# Substitutions in a minibinder against a DUF6378 domain protein

The starting design is an 88-residue helical minibinder that lays a long loop and the helix after it across the helices of its target, a DUF6378 domain-containing protein from Alphaproteobacteria. All structures and binding outcomes here are computer predictions, not measurements.

Target sequence: MRHANRLLEEASRILAERGESYGSPQPLFENVAKRWSLTLGVDVSAEQVITCLIDLKLARLNSSPGHQDSILDVAGYAAILNEITNNNGGAYGA

Starting design: SSREVEELERFLDSLPSPEARAAVFGLEVDPEGGYAMPFSPSEEDLAELAAFLILGMSDEEIRRIEEEFGPEVARAFREERERRREAQ

Folding the sequences together gives this model.
């Protein structure tokens, strides 16, 4: 469990540090979703942007053993996805 | 492939500003370097994403790029979109 806990602690540290620099991630990912919606001509949500980024990291892990940064990023994106889902009145946010 | 990723990285690097490059992805440039976001995508991730987004770009999005970044940037994206569509 030590390596698993260290990964989550590192993701938490990055979230706290970047929150001080960039603020909440929700407005950022909503703006990304608006841009992607214009580019693709379909409605893209902030959650779908994050899921797409997770999918890119998983594809890299599938093809490359240099996976540590990708694993960390998946954990970080999942935490951000959880935050956004709960902020939108989350279906399962307790 | 790694060749396609390298070609897309060169295309992205040919754009005249970090802002033009970042705008394709809806990302904001960090003045201190990189992107203003937690857990920044790698350049390889961005190249793979660019293949998807450029292939799907509408004529309307290219016109908006022309308004924001000028006709040379818009032409570059149009040409890259056509190149990628021909490679399908």
């Amino acid at each position: 469990m030590r390596h698993a806990n260290r990964l989550l602690e590192e993701a938490s540290r990055i979230l706290a540090e970047r929150g001080e620099s960039y603020g909440s991630p929700q407005p950022l990912f909503e703006n990304v979703a608006k841009r992607w919606s214009l580019t693709l001509g379909v409605d893209v949500s902030a959650e779908q942007v994050i899921t797409c980024l997770i999918d890119l990291k998983l594809a890299r892990l599938n093809s490359s053993p240099g996976h540590q940064d990708s694993i960390l990023d998946v954990a970080g994106y999942a935490a951000i996805l959880n935050e956004i889902t709960n902020n939108n009145g989350g279906a399962y946010g307790a | 492939s790694s060749r396609e990723v390298e070609e897309l990285e060169r295309f992205l690097d040919s754009l005249p500003s970090p802002e033009a490059r970042a705008a394709v992805f809806g990302l904001e440039v960090d003045p201190e370097g990189g992107y203003a976001m937690p857990f920044s995508p790698s350049e390889e991730d961005l190249a793979e994403l660019a293949a998807f987004l450029i292939l799907g770009m509408s004529d309307e999005e290219i016109r908006r790029i022309e308004e924001e970044f000028g006709p040379e940037v818009a032409r570059a994206f149009r040409e890259e979109r056509e190149r990628r569509r021909e490679a399908q």

Target residues are always marked as such; the rest belong to the binder. In the loop, M37 lies against target L28 and F29, P38 against target R18 and I80, and F39 among target I14, L15, Y77 and their neighbours. In helix 3, E44 and D45 form salt bridges with target R60, D45 also pairs with target K57, and L49, F52 and L53 cover a hydrophobic patch around target W36 and L40. In helix 4, E61 meets target R35 and T39.

Variant 1. With M37L, the binder is predicted to bind the target more avidly than the starting design. Leucine keeps this loop position against target F29 but gives up methionine's contact with target L28 and a backbone hydrogen bond to target R18. Nearby, P38 picks up target L28 and S40 gains a backbone hydrogen bond to target K57, so the benefit may come from the way the loop settles. This variant becomes the current lead.

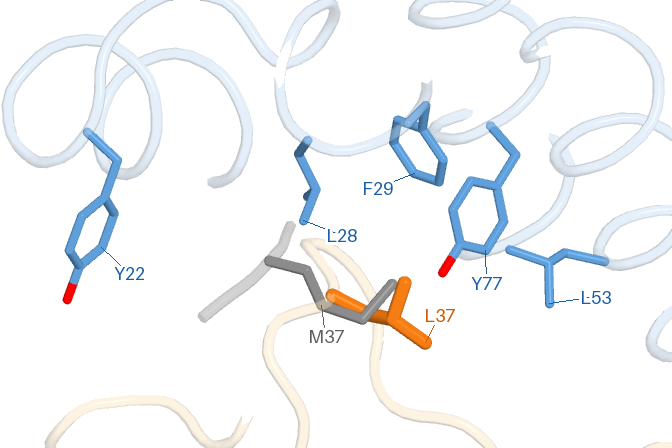
M37L, with the old side chain in gray, the new one in orange, and target Y22, L28, F29, L53 and Y77 in blue. These views use one predicted model apiece and draw its polar contacts as dashes; only those that persist from model to model count as bonds in the text.

Variant 2. According to the prediction, the G26D/L37F/D45T variant binds far worse than the current lead. It cannot be placed on the target with confidence, so only the old contacts offer clues. G26 lies at the fringe of target V32, R35 and W36, L37 rests on target F29, and D45 pairs with target K57 and R60. Lost charge pairing or crowding in the loop could be responsible, but the three effects cannot be separated.

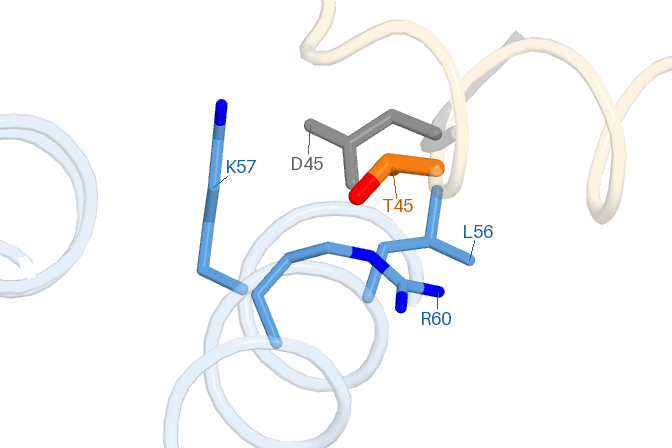
D45T, laid onto the earlier design's pose, beside target L56, K57 and R60.

Variant 3. The F39I form of the binder is expected to grip the target far less tightly, and no reliable bound arrangement emerges for it. In the current lead, F39 nestles among target I14, L15, D73, G76, Y77 and I80, with a backbone hydrogen bond to target Y77. The shorter, beta-branched isoleucine probably cannot fill a space suited to a flat ring, although it is also hydrophobic.

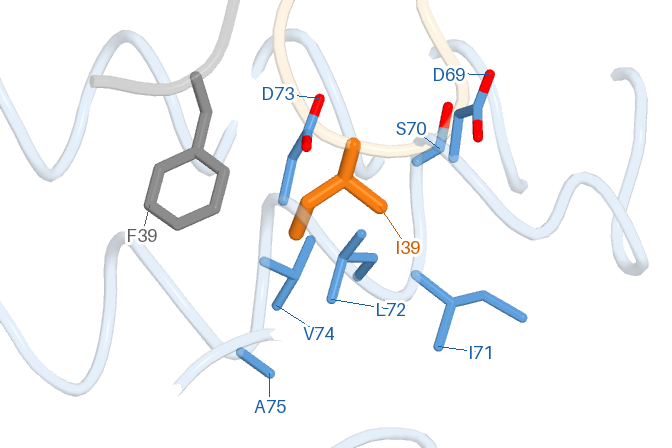
F39I, superimposed on the earlier design's pose, with target residues D69 through A75.

Variant 4. Once E61Y is introduced, the modelled binder binds the target far more tightly. In the current lead, this helix 4 glutamate touches target T39, whereas tyrosine covers both target L38 and T39. E60 also comes to rest on target L38, and S58 gains a hydrogen bond to the backbone of target T39. The ring plausibly buries more nonpolar surface and seats this edge of the interface. E61Y is carried forward.

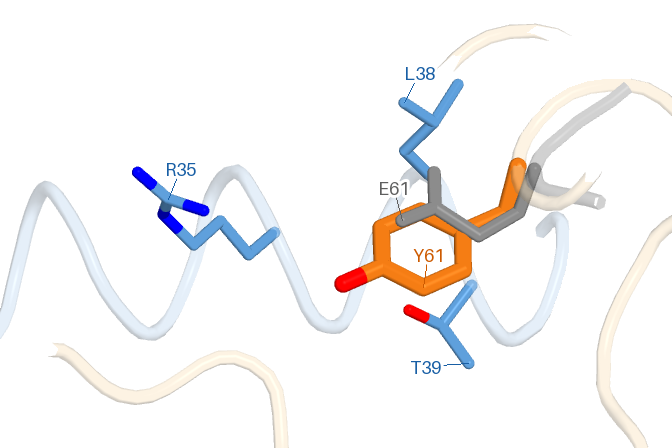
E61Y beside target R35, L38 and T39.

Variant 5. With R64A, the binder is expected to bind about as avidly as the current lead. Arginine in helix 4 leans on target L38, which alanine only grazes. That contact seems to contribute little, perhaps because Y61 already covers the same leucine. The substitution is not kept.

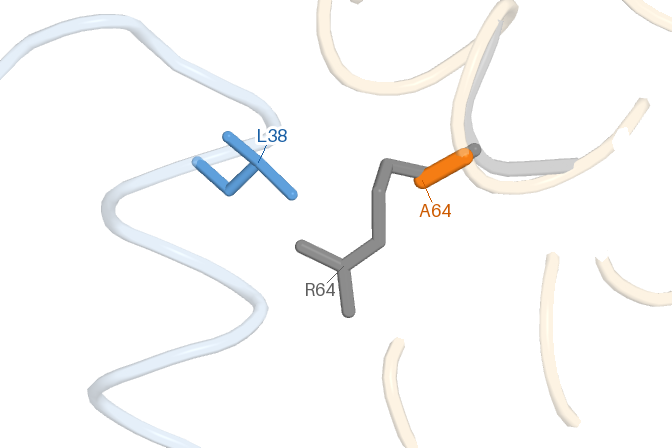
R64A next to target L38.

Variant 6. The L49V variant is predicted to bind far worse than the current lead. Leucine in helix 3 spans target W36 and L56, while valine reaches only the tryptophan. E44 also loses its contact with target R60, and D45 its salt bridge to that residue. A side chain shorter by one carbon likely leaves a gap and disturbs how the helix sits.

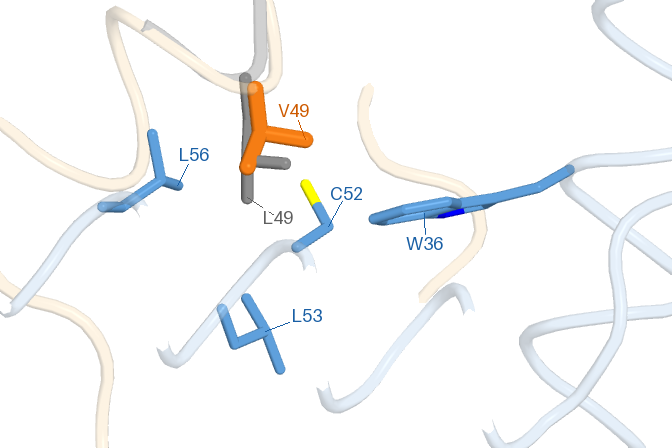
L49V with target W36, C52, L53 and L56.

Variant 7. The R64L form grips the target about as tightly as the current lead in the prediction. Leucine touches target L38 as arginine does, and the salt bridge to target R35 passes from E28 to E68. A more hydrophobic side chain brings no evident advantage here, and the current lead stands.

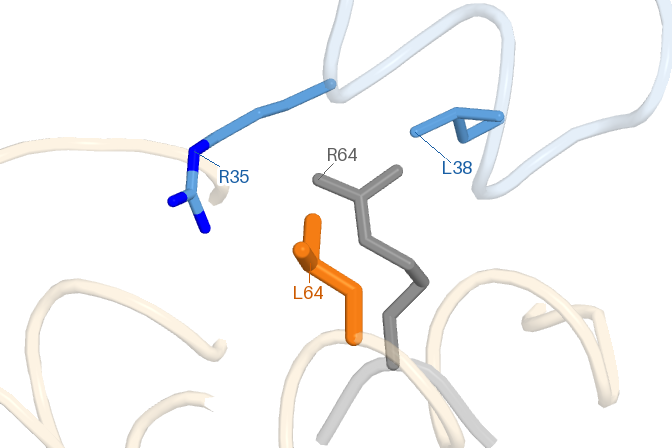
R64L near target R35 and L38.

Variant 8. Once F25L is made, the binder is computed to bind much as before. This helix 2 position forms a backbone hydrogen bond to target W36 with either side chain, which may explain why the ring is dispensable. P38 loses contact with target R18 and Y77 at no apparent cost. F25 is retained.

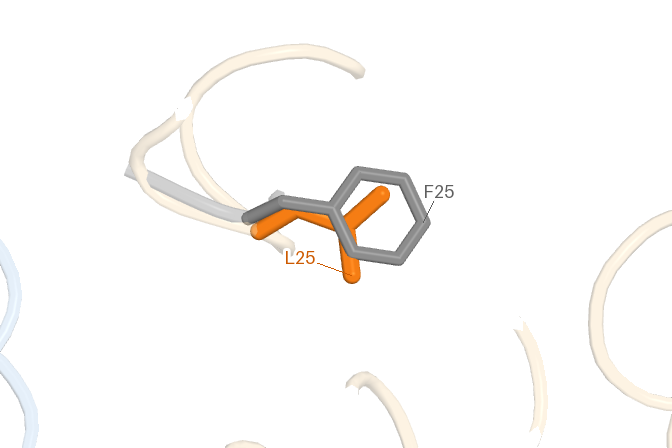
F25L, with no target residue near enough to be drawn.

Variant 9. With P38F/R64E/E82R, the binder is predicted to bind more avidly than the current lead. In the loop, F38 keeps proline's contacts with target R18, F29 and I80, leaves target Y77, and adds target L15, G19, Y22, P25 and L28. Position 64 still touches target L38, and position 82 in helix 5 makes no lasting contact before or after. The ring's broader packing is a plausible source of the gain, although none of these substitutions is tested alone. All three are carried forward.

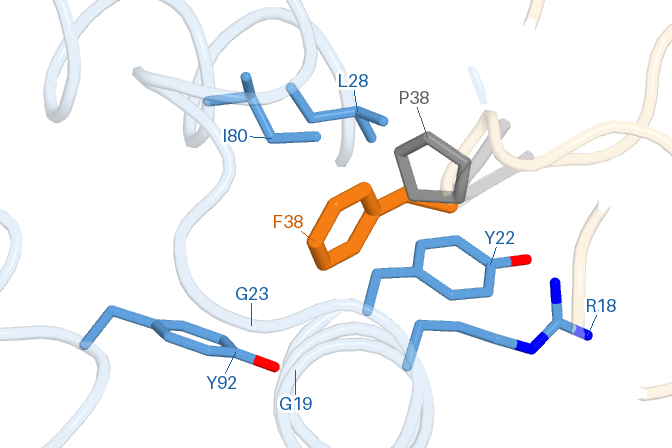
P38F among target R18, G19, Y22, G23, L28, I80 and Y92.

Variant 10. According to the prediction, the F38I variant binds far worse than the current lead. Isoleucine keeps many of the ring's partners but loses target L15 and G19, along with the backbone hydrogen bond to target R18. The backbone hydrogen bond from G26 to target R35 also goes. Shorter reach and branching close to the backbone may both make isoleucine a poor fit for this loop.

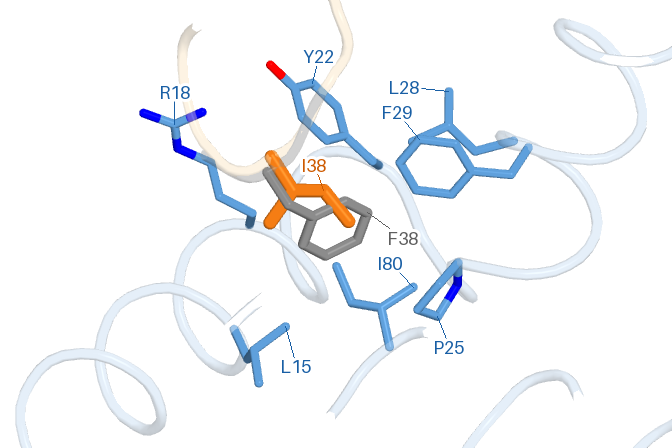
F38I with target L15, R18, Y22, P25, L28, F29 and I80.

Variant 11. The G56L form is modelled to grip the target about as tightly as the current lead. Glycine at the end of helix 3 scarcely reaches target T39 and L40. Leucine does settle against target L40, while E48 loses its contact with target L56. The extra packing yields no net benefit, and G56 stays.

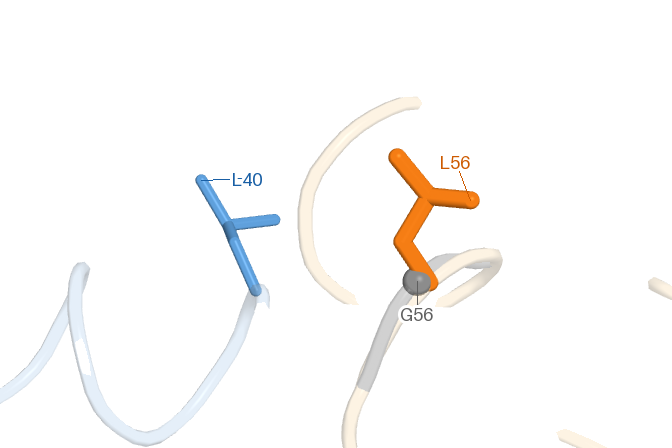
G56L next to target L40.

Variant 12. Once L37E/F52L/E60K is introduced, the binder is expected to bind far more loosely, and its position on the target becomes uncertain. In the current lead, L37 lies on target F29, F52 on target W36, L40 and C52, and E60 on target L38. The variant puts a charge at a hydrophobic contact, shrinks an aromatic residue in helix 3 and reverses a charge in helix 4. Any of these could contribute.

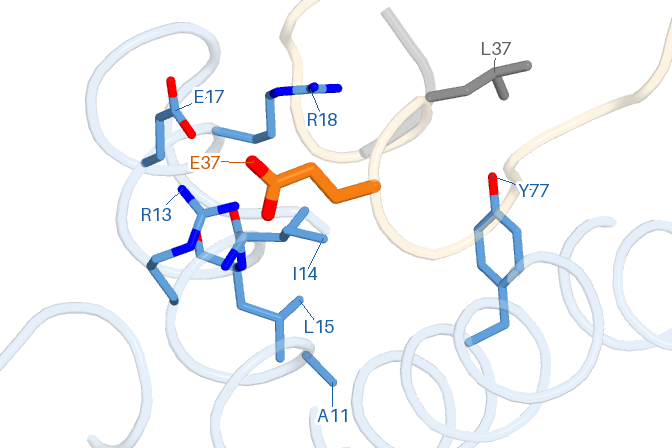
L37E, laid onto the earlier design's pose, with target residues including I14, L15, R18 and Y77.

Variant 13. With F38W, the binder is predicted to bind about as well as before, and F38 is retained. Tryptophan touches the same residues as phenylalanine, including target L15 and G19, but lacks the backbone hydrogen bond to target R18. Because isoleucine lacks that bond too, the comparison suggests that the reach of a large ring matters more than the bond.

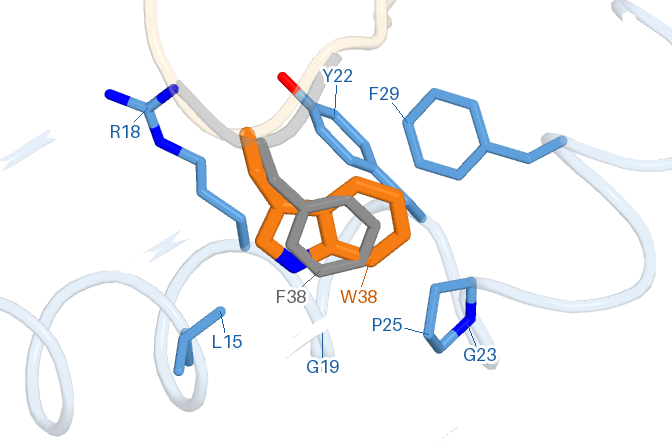
F38W among target L15, R18, G19, Y22, G23, P25 and F29.

Variant 14. The A36T variant is computed to bind worse than the current lead. Either residue at this loop position touches target Y22 and L28, so the direct contacts do not explain the drop. Elsewhere, E28 loses target L28, D30 loses target Y22 and F39 loses target A11, hinting that the bulkier threonine displaces the loop.

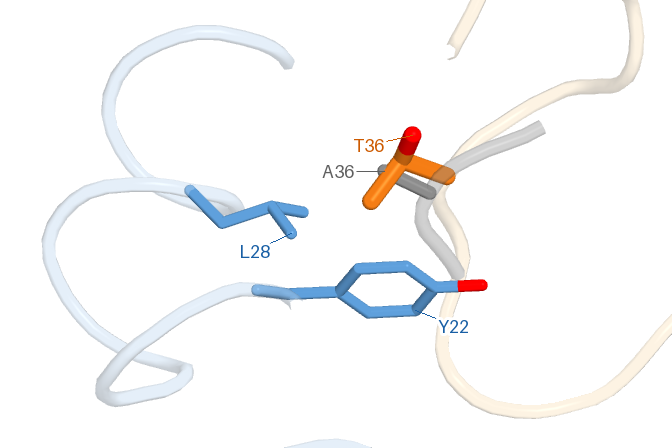
A36T beside target Y22 and L28.

Variant 15. The L37M form is expected to grip the target about as tightly as the current lead. Methionine trades target F29 for target L53, keeps the backbone hydrogen bond to target Y77 and adds one to target Y22. Leucine's advantage in variant 1 thus appears to depend on its surroundings, which now include F38. L37 stays.

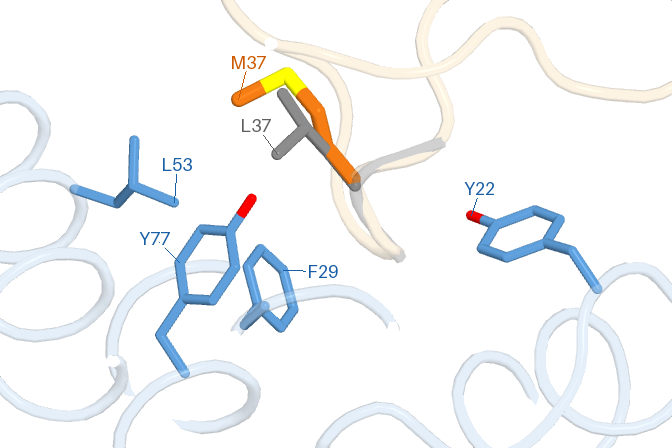
L37M with target Y22, F29, L53 and Y77.

Variant 16. Once S40A is made, predicted binding is essentially unchanged. The hydrogen bond from this loop position to target K57 uses the backbone and survives with alanine, so the serine hydroxyl seems unnecessary. The substitution is not kept.

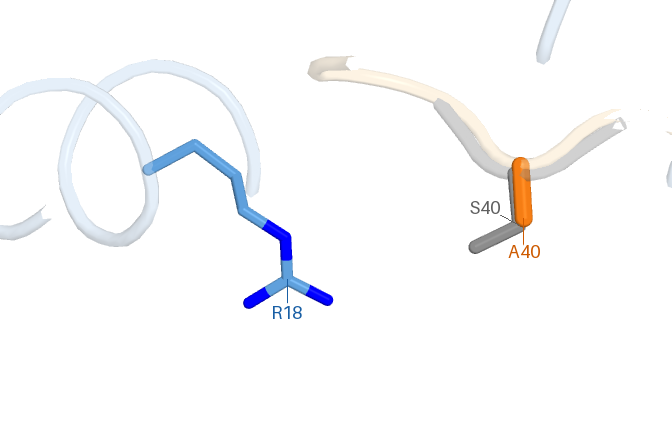
S40A near target R18.

The best design overall is variant 9, which carries M37L/P38F/E61Y/R64E/E82R relative to the start. It is predicted to bind far better than the starting design, and its interface is modelled with confidence.

Final design: SSREVEELERFLDSLPSPEARAAVFGLEVDPEGGYALFFSPSEEDLAELAAFLILGMSDEYIREIEEEFGPEVARAFREERRRRREAQ

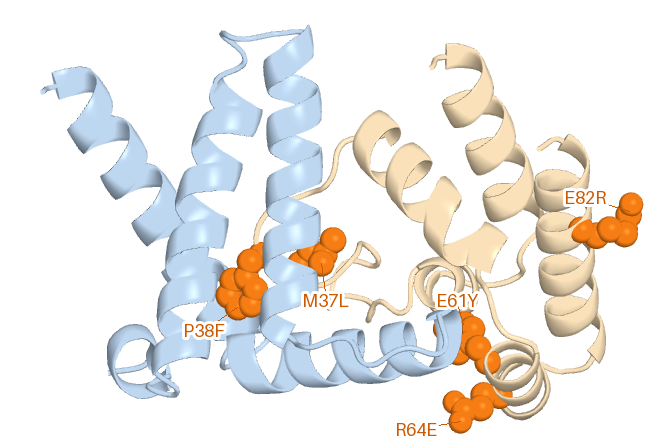
The whole final complex, with the target in pale blue, the binder in pale orange and the side chains that differ from the start as orange spheres.

## What this target wants from a binder

The predictions favor two adjacent aromatic residues in the loop: phenylalanine or tryptophan at 38, reaching target L15 and G19, and phenylalanine at 39, against target I14, Y77 and I80. Beside them, alanine does better than threonine at 36, and either leucine or methionine serves at 37 in the final background. The predictions also favor leucine at 49, spanning target W36 and L56, and tyrosine at 61, over target L38 and T39. Aspartate at 45, near target K57 and R60, and phenylalanine at 52 are prudent to keep, though they are only changed alongside other positions.

The clearest thing to avoid is a beta-branched replacement at a closely packed site, which lowers predicted binding at 36, 38, 39 and 49. The combinations G26D/L37F/D45T and L37E/F52L/E60K are also strongly disfavored. Positions 25, 40, 56 and 64, which use their backbone or sit at the rim of the interface, tolerate the single substitutions tried but gain nothing from them.